An isoleucine in one of the target's loops lies against the second complementarity-determining region (CDR2) of the nanobody (VHH) studied here, in a site that mixes hydrophobic side chains with polar ones. The target is a DUF3244 domain-containing protein from Bacteroidaceae. Every structure and outcome below is computed, and no assay stands behind any of them.

Target sequence: MKPFLLGCLFALVCINAFGEEVNIELQKKEKEAGTRSLSFAPTATHDGNALYIYYEDYLLTNLQVTVKDLSGNTVYSNVIIVSYNQPYAFALNNVESGEYMLELSYENKSLYGYFYIIKH

Starting nanobody sequence: EVQLQASGGGLVQAGGSLRLSCAASGRTEGIVAEAWFRQAPGKEREFVTAIDLINGETSYTDSVKGRFTISRDNAKNTVYLEMNSLKPEDTAVYYCATVARDDDDESQLKDSALYWGQGTQVTVSS

Folding the sequences together gives this model.
């Protein structure tokens, strides 16, 4: 049991440490849009270094992307275009380990979600 | 109500260049973005490039970055796709498309619709 447990622990750490995308759970700021809107909403992941914004329909334009720290300081901001086969990726190289909030605004809708960055 | 006419396709040798045009007519006031998609035989239609007409941002699929350039002539309601260093894998029917506001509502963007033009064939021979 010892060698197996040690191997599993080491393997799990290796798998999770490199390049794995982790979902950023996005919530709507307004309750009026139902869960059906989320099937046509952008989604987001991160891999500890970069964030990835996905869209499952043909084209989403004028998408405002903001990342803030918990003090409310903006650490990333841009306006982007996303399509179903071209996700948008950007790096957060200038940030410390900690919790951050992603905000996405488009078509009079806003989404937000929290995620944690671990810098090694 | 938006009508799109794509043109400028043709046959070129690998490494060559082409310039595609997409002219918009009809109710063009609501257009907020324009894009190019392509479809090779037996494959799914894929995004190539887009331009946001409000803020000028552009986006390119990775396989065309540095080779293709999207631009717009506002006076002619025409978007251009300059394609350089063409490869056989760029062979496809190219479609232009627009994102337009639904003008049933004079307020905000509620329902953006994607309108498609007819395709123009691009063939790159090696």
């Amino acid at each position: 049991m010892k060698p197996f447990l040690l191997g599993c622990l080491f393997a799990l750490v290796c798998i999770n440490a490199f390049g794995e995308e982790v979902n950023i759970e996005l919530q709507k700021k307004e309750k009026e849009a139902g869960t059906r809107s989320l099937s046509f909403a952008p989604t987001a992941t991160h891999d500890g270094n970069a964030l990835y914004i996905y869209y499952e329909d043909y084209l989403l334009t004028n998408l405002q992307v903001t990342v803030k720290d918990l003090s409310g300081n903006t650490v990333y901001s841009n306006v982007i275009i996303v399509s179903y086969n071209q996700p948008y990726a950007f790096a957060l190289n200038n940030v410390e380990s900690g919790e951050y909030m992603l905000e996405l605004s488009y078509e009079n809708k806003s989404l937000y979600g929290y995620f944690y960055i671990i810098k090694h | 109500e938006v009508q799109l006419q794509a043109s400028g396709g043709g046959l070129v040798q690998a490494g060559g260049s082409l310039r595609l045009s997409c002219a918009a007519s009809g109710r063009t006031e609501g257009i907020v973005a324009e894009a190019w998609f392509r479809q090779a035989p037996g494959k799914e239609r894929e995004f190539v490039t887009a331009i946001d007409l409000i803020n000028g941002e552009t986006s390119y699929t990775d396989s065309v970055k540095g080779r293709f350039t999207i631009s717009r002539d506002n006076a002619k309601n025409t978007v251009y796709l300059e394609m350089n260093s063409l490869k056989p894998e760029d062979t496809a029917v190219y479609y232009c498309a627009t994102v337009a506001r639904d003008d049933d509502d004079e307020s905000q963007l509620k329902d953006s619709a994607l309108y498609w033009g007819q395709g123009t064939q691009v063939t790159v021979s090696s």

Residues are numbered sequentially along each chain, not by an antibody scheme. That isoleucine is the target's Ile81, and the binder's Ala50, Asp52 and Ser59 rest against it. Asp52 also hydrogen-bonds to the backbone of target Asn62, while Ala33 in CDR1 lies against target Thr61. The binder's framework contributes as well: Phe37 and Trp116 meet target Tyr58, and residues 45–47, 61 and 62 engage the target loop from Ser83 to Gln86.

Each trial is compared with the parent sequence, meaning the best design up to that point.

## Trial 1: I51V and D52G

Substituting these CDR2 neighbours, I51V and D52G, is predicted to diminish binding greatly. In the parent sequence, binder Ile51 only grazes target Ile81, whereas Asp52 lies against it and bonds to the Asn62 backbone. The variant cannot be placed on the target with confidence. Glycine removes the bonding side chain and loosens the loop, a plausible cause, although the valine's share is unknown. Both substitutions are discarded.

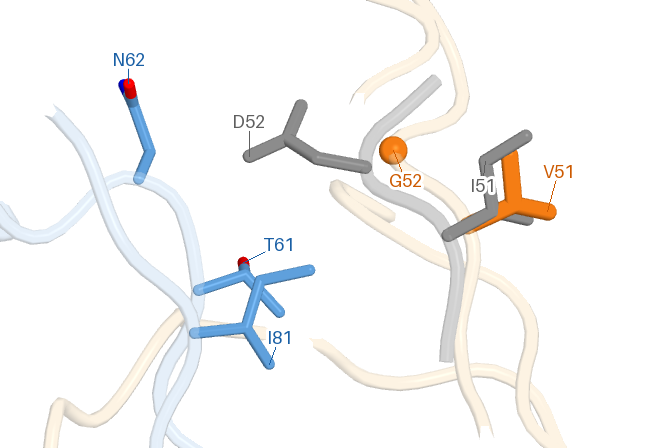
D52G and I51V laid onto the parent's pose near target Thr61, Asn62 and Ile81, with old side chains in gray, new ones in orange and target residues in blue. Dashes in these pictures mark polar contacts in a single prediction; the text counts only contacts that most of the models share.

## Trial 2: Q108S and L109R

With Q108S and L109R in CDR3, the design ranks far worse. Binder Gln108 and Leu109 each make only glancing contact with target Asn108, yet the variant has no reliable pose. Such light contacts do not explain the loss. One of these residues may help shape CDR3, but the trial cannot establish that, and the parent sequence stays.

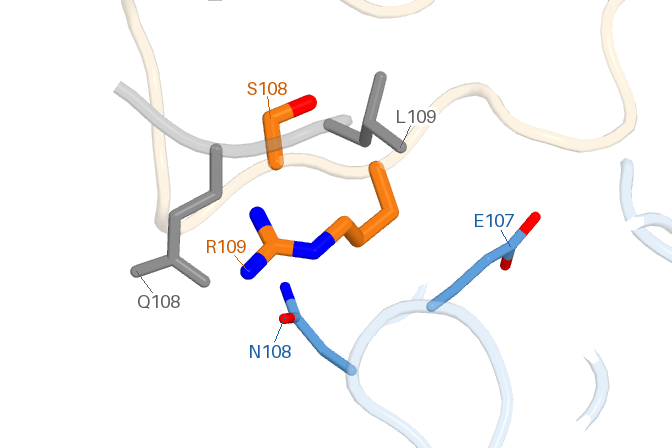
L109R and Q108S shown with target Glu107 and Asn108.

## Trial 3: R101Q

The CDR3 substitution R101Q leaves predicted binding about the same. Neither arginine nor glutamine holds a steady contact with the target, so the positive charge here seems to matter little to the interface. Arg101 is retained.

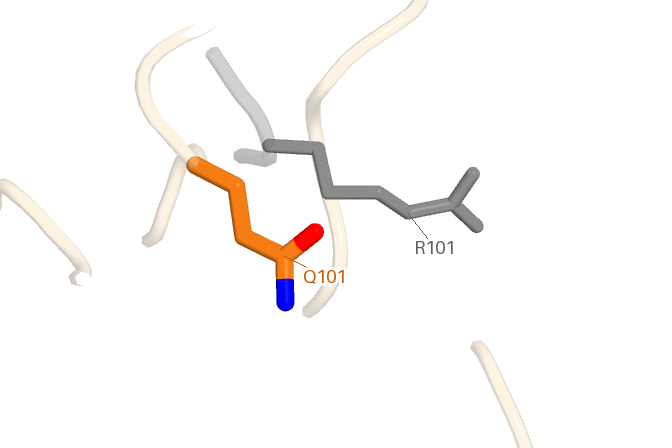
R101Q, with no target residue near enough to be drawn.

## Trial 4: A50D and L109F

Combining A50D in CDR2 with L109F in CDR3 puts the design far behind in the prediction, with no dependable placement on the target. Binder Ala50 sits against target Leu59 and Ile81, a hydrophobic setting where aspartate would give up water without gaining a charged partner. That makes A50D a reasonable suspect. However, Leu109, which just brushes target Asn108, was also replaced in trial 2 and may contribute to both losses. Neither substitution is kept.

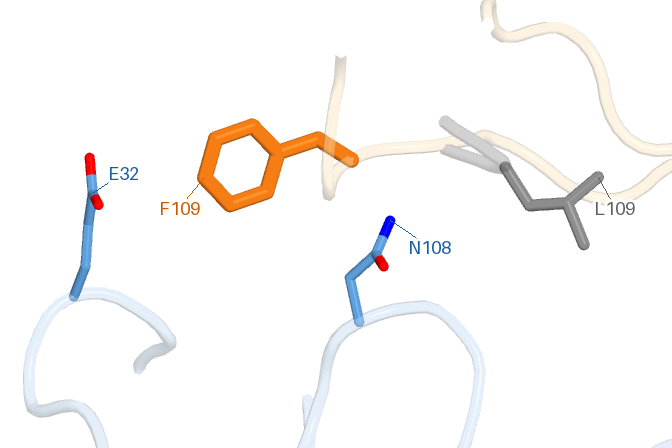
L109F laid onto the parent's pose, with target Glu32 and Asn108.

## Trial 5: A33P and S59R

The pair A33P, in CDR1, and S59R, in CDR2, ranks far worse than the parent sequence. Binder Ala33 originally rests on target Thr61 and Ser59 on Ile81, but the variant's binding mode is too uncertain to give new contacts. Proline restricts the backbone and removes its amide hydrogen, while arginine brings a long, charged chain to a hydrophobic neighbour. Either could be responsible, and both are dropped.

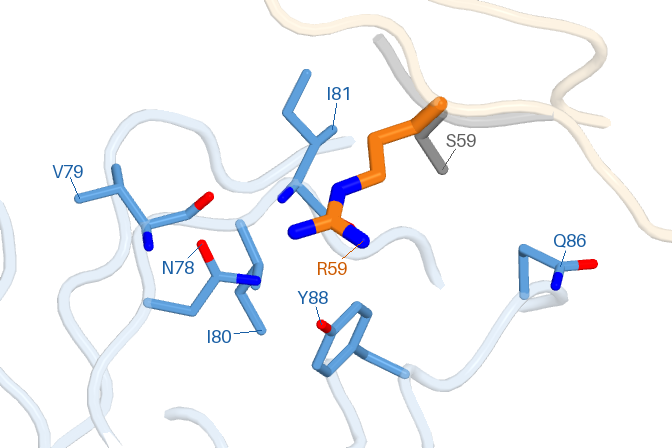
S59R laid onto the parent's pose, with target Asn78, Val79, Ile80, Ile81, Gln86 and Tyr88.

## Trial 6: D52F and S59Q

A large drop in predicted binding follows D52F and S59Q, both in CDR2. The two original residues touch target Ile81, and the variant again lacks a trustworthy pose. Phenylalanine might seem a natural partner for an isoleucine, but it is much bulkier than aspartate and cannot accept a hydrogen bond from the Asn62 backbone. This trial alone does not separate its effect from the glutamine's. The parent sequence is unchanged.

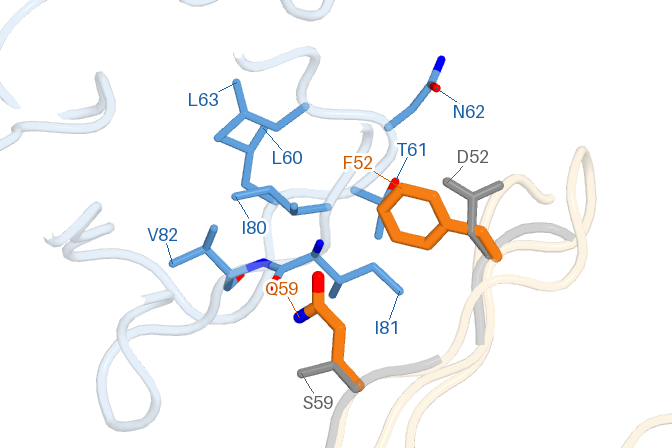
D52F and S59Q laid onto the parent's pose, with target residues Leu60 to Leu63 and Ile80 to Val82.

## Trial 7: D52E

On its own, D52E comes out far behind in the prediction. Glutamate keeps the negative charge and adds just one methylene group, yet the complex can no longer be modelled confidently. Charge is therefore not enough at this CDR2 position. The likely requirement is geometric, with aspartate having the right reach to meet the backbone of target Asn62 while fitting beside Ile81. Asp52 stays.

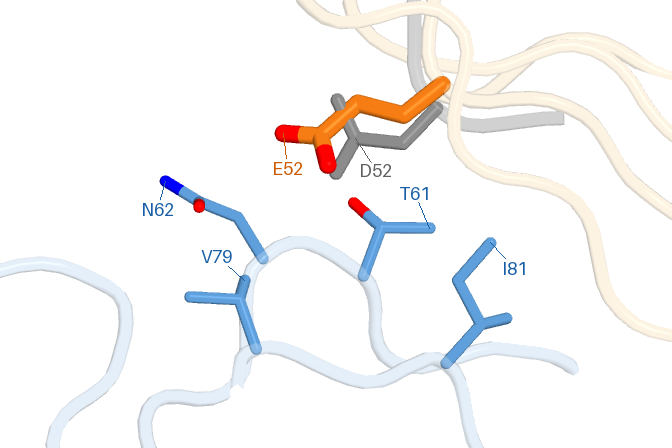
D52E laid onto the parent's pose, with target Thr61, Asn62, Val79 and Ile81.

## Trial 8: I54R and S59Q

Together, the CDR2 substitutions I54R and S59Q are predicted to boost binding. Binder Ile54 had no steady target contact, whereas Arg54 hydrogen-bonds to target Thr61 and lies along Asn62. Gln59 keeps the contact with Ile81 and extends to target Gln86. In CDR3, Ser112 also gains a backbone hydrogen bond with target Glu107.

Long side chains with polar tips appear to suit these positions, reaching polar residues around the hydrophobic patch, though neither substitution can be credited separately. Since glutamine is accommodated here, D52F becomes the likelier cause of the loss in trial 6. This variant is the new parent sequence.

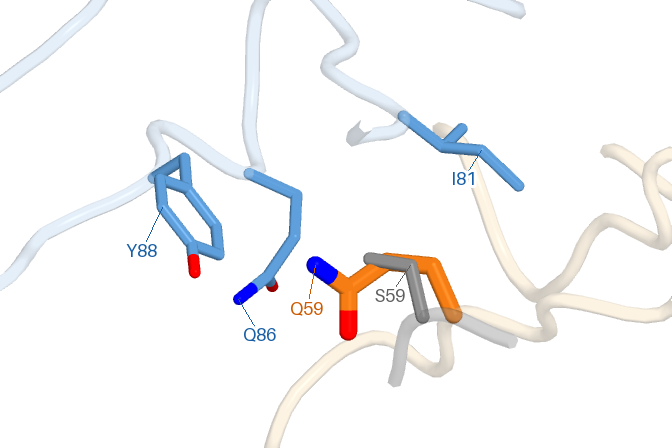
S59Q shown with target Ile81, Gln86 and Tyr88.

## Trial 9: N55L and S112N

The design carrying N55L in CDR2 and S112N in CDR3 ranks about level with the parent sequence. Binder Asn55 was only loosely in touch with target Asn62 and Val79, and leucine settles against Val79. Asn112 preserves the backbone bond with target Glu107 and adds side-by-side contact, while Gln59 gains a bond to the Ile81 backbone.

Against this, Arg54 loses its hold on target Thr61 and Asn62, and binder Glu46 loses its backbone bond with Tyr84. The gains and losses may simply cancel. Neither substitution is carried forward.

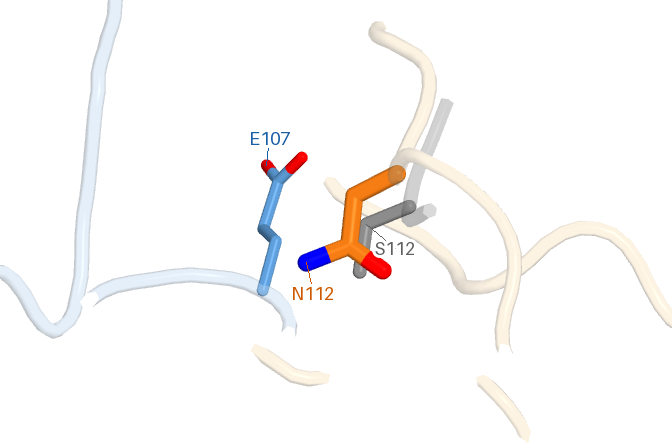
S112N shown with target Glu107.

## Trial 10: D52S and E57I

Two further CDR2 substitutions, D52S and E57I, are predicted to diminish binding sharply. In the parent sequence, binder Glu57 lies against target Ile81, and Asp52 bonds to the Asn62 backbone. No convincing pose emerges for the variant. Serine can form hydrogen bonds, but it is shorter than aspartate and uncharged. The earlier results at position 52 point to D52S, without clearing E57I, and both are set aside.

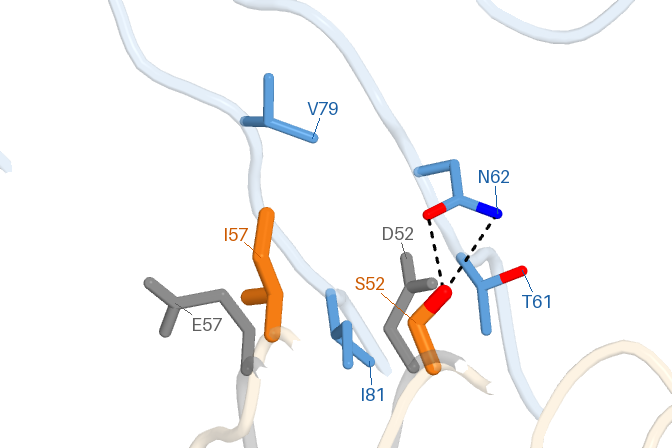
D52S and E57I shown with target Thr61, Asn62, Val79 and Ile81.

## Trial 11: T58S and D111L

With T58S in CDR2 and D111L in CDR3, the design ranks worse. Binder position 58 skims target Ile81 as either threonine or serine. The larger change is at Asp111, which forms a salt bridge with target Lys109 despite lying near the like-charged Glu107. Leucine cannot make that bridge and only grazes target Ser37, and the backbone bond between Ser112 and Glu107 also disappears. Losing these polar links is the more probable cause, although D111L is not tested alone. The parent sequence stands.

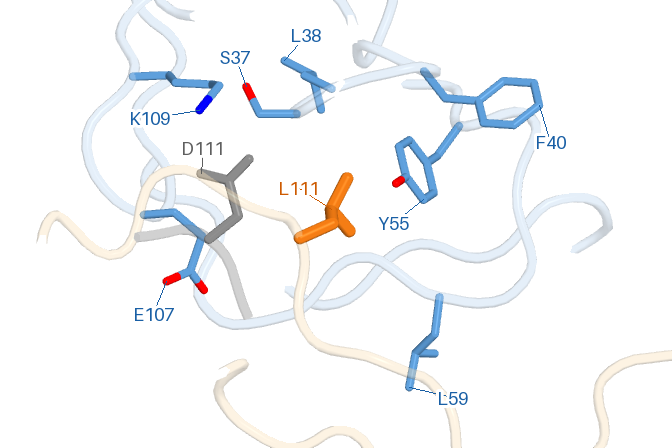
D111L shown with target Ser37, Leu38, Phe40, Tyr55, Leu59, Glu107 and Lys109.

## Trial 12: S112D

The single CDR3 substitution S112D comes out ahead in the prediction. The local contacts do not account for this, since the backbone bond with target Glu107 gives way to two negative charges lying close together. Elsewhere, binder Asn55 gains a hydrogen bond to target Asn62, and Glu46 loses its backbone bond with Tyr84. A small shift of the whole nanobody, or attraction to target Lys109, is conceivable but not demonstrated. Asp112 enters the parent sequence.

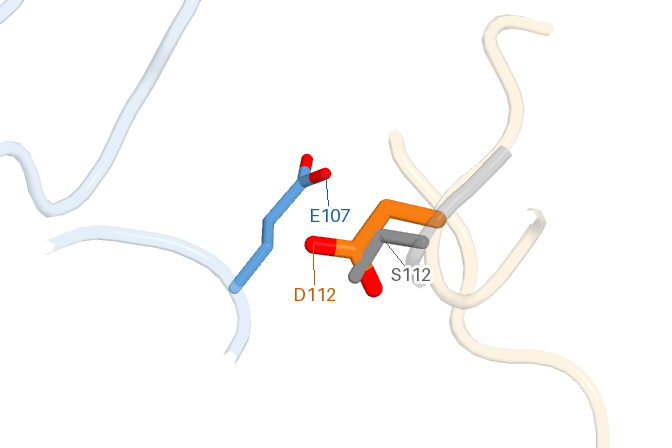
S112D shown with target Glu107.

## Trial 13: A33I

Introducing A33I in CDR1 causes a large fall in predicted binding. Alanine's methyl group rests against target Thr61, and with isoleucine in its place the pose becomes unreliable. Because the substitution is made alone, it suggests that there is little room here for a larger, branched side chain. Poor tolerance of anything much bigger than alanine would also fit the result with proline in trial 5. Ala33 is kept.

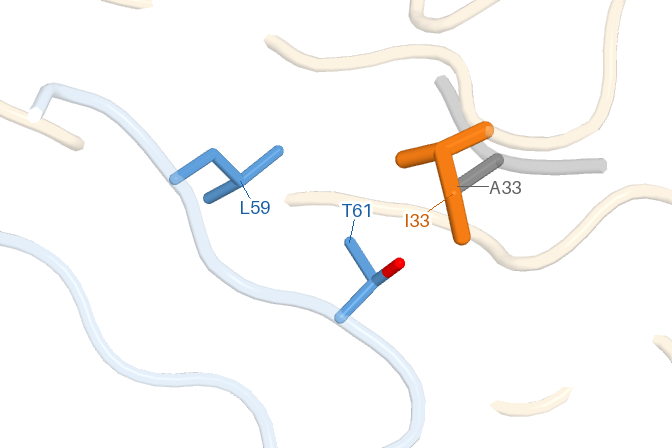
A33I laid onto the parent's pose, with target Leu59 and Thr61.

## Trial 14: E57V and K110S

The variant with E57V in CDR2 and K110S in CDR3 ranks better. In the current parent sequence, binder Glu57 makes only marginal contact with target Val79 and Ile81, whereas valine sits firmly against Ile81. Position 110 has no steady target contact as lysine or serine.

Exchanging a carboxylate for a compact hydrophobic group beside Ile81 is the most direct explanation, though an indirect effect of K110S remains possible. It also makes the chemically similar E57I a less likely cause of the loss in trial 10. Both substitutions are carried forward.

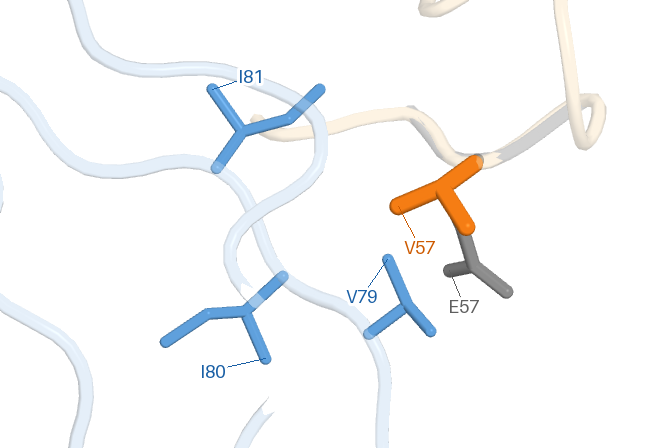
E57V shown with target Val79, Ile80 and Ile81.

## Trial 15: R101Q

Repeated in the updated parent sequence, R101Q again makes no appreciable difference to the ranking. This CDR3 position still has no steady contact with the target as either residue, in agreement with trial 3. Arg101 remains.

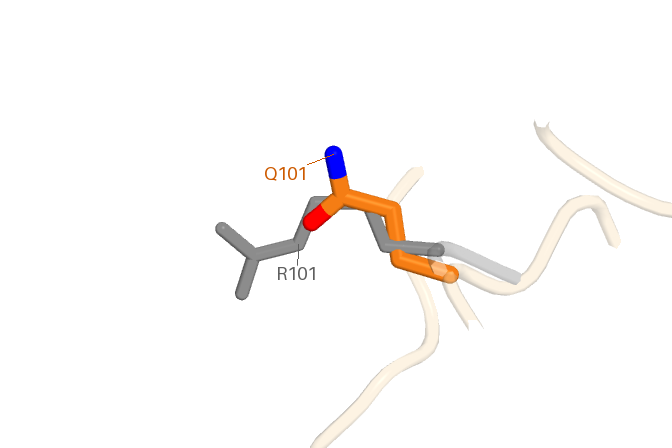
R101Q, with no target residue close enough to show.

## The resulting design

The best design overall comes from trial 14 and carries I54R, E57V, S59Q, K110S and S112D. It ranks far better than the starting nanobody, and its interface is predicted with confidence.

Final sequence: EVQLQASGGGLVQAGGSLRLSCAASGRTEGIVAEAWFRQAPGKEREFVTAIDLRNGVTQYTDSVKGRFTISRDNAKNTVYLEMNSLKPEDTAVYYCATVARDDDDESQLSDDALYWGQGTQVTVSS

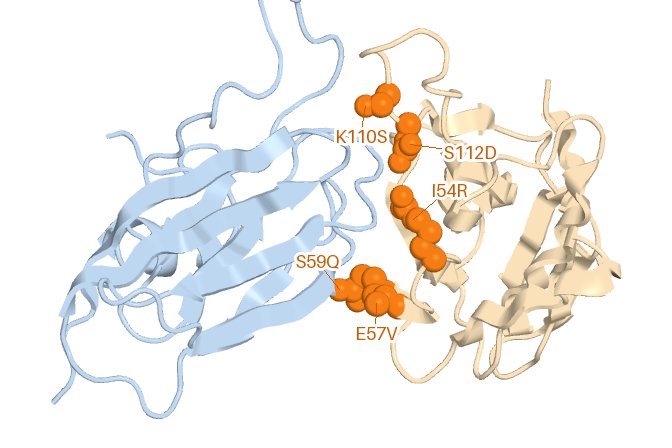
The whole final complex, with the target in pale blue, the binder in pale orange and the side chains that differ from the start as orange spheres.

The predictions favor a binder that fits closely around target Leu59, Thr61, Asn62 and Ile81. Aspartate at binder position 52, bonded to the Asn62 backbone, and a small residue at 33, against Thr61, are the best-supported requirements. Alanine at 50 and valine at 57 provide compact hydrophobic surfaces for Ile81. Around them, polar side chains are favored: Arg54 and Asn55 toward Thr61 and Asn62, and Gln59 across Ile81 to Gln86.

In CDR3, the predictions favor aspartate at 111, paired with target Lys109, and at 112, for reasons that remain unclear. Binder Phe37, Phe47 and Trp116 supply aromatic surfaces to target Tyr58 and Leu59, while Arg45, Phe47, Thr61 and Asp62 hydrogen-bond to the stretch from Tyr84 to Gln86. These framework positions are never varied, so their importance is inferred from the models alone.

The changes to avoid are replacing Asp52, even with glutamate, and enlarging Ala33. On weaker evidence from paired substitutions, the predictions also discourage placing a charge at 50, removing the charge at 111 and replacing the binder's Leu109.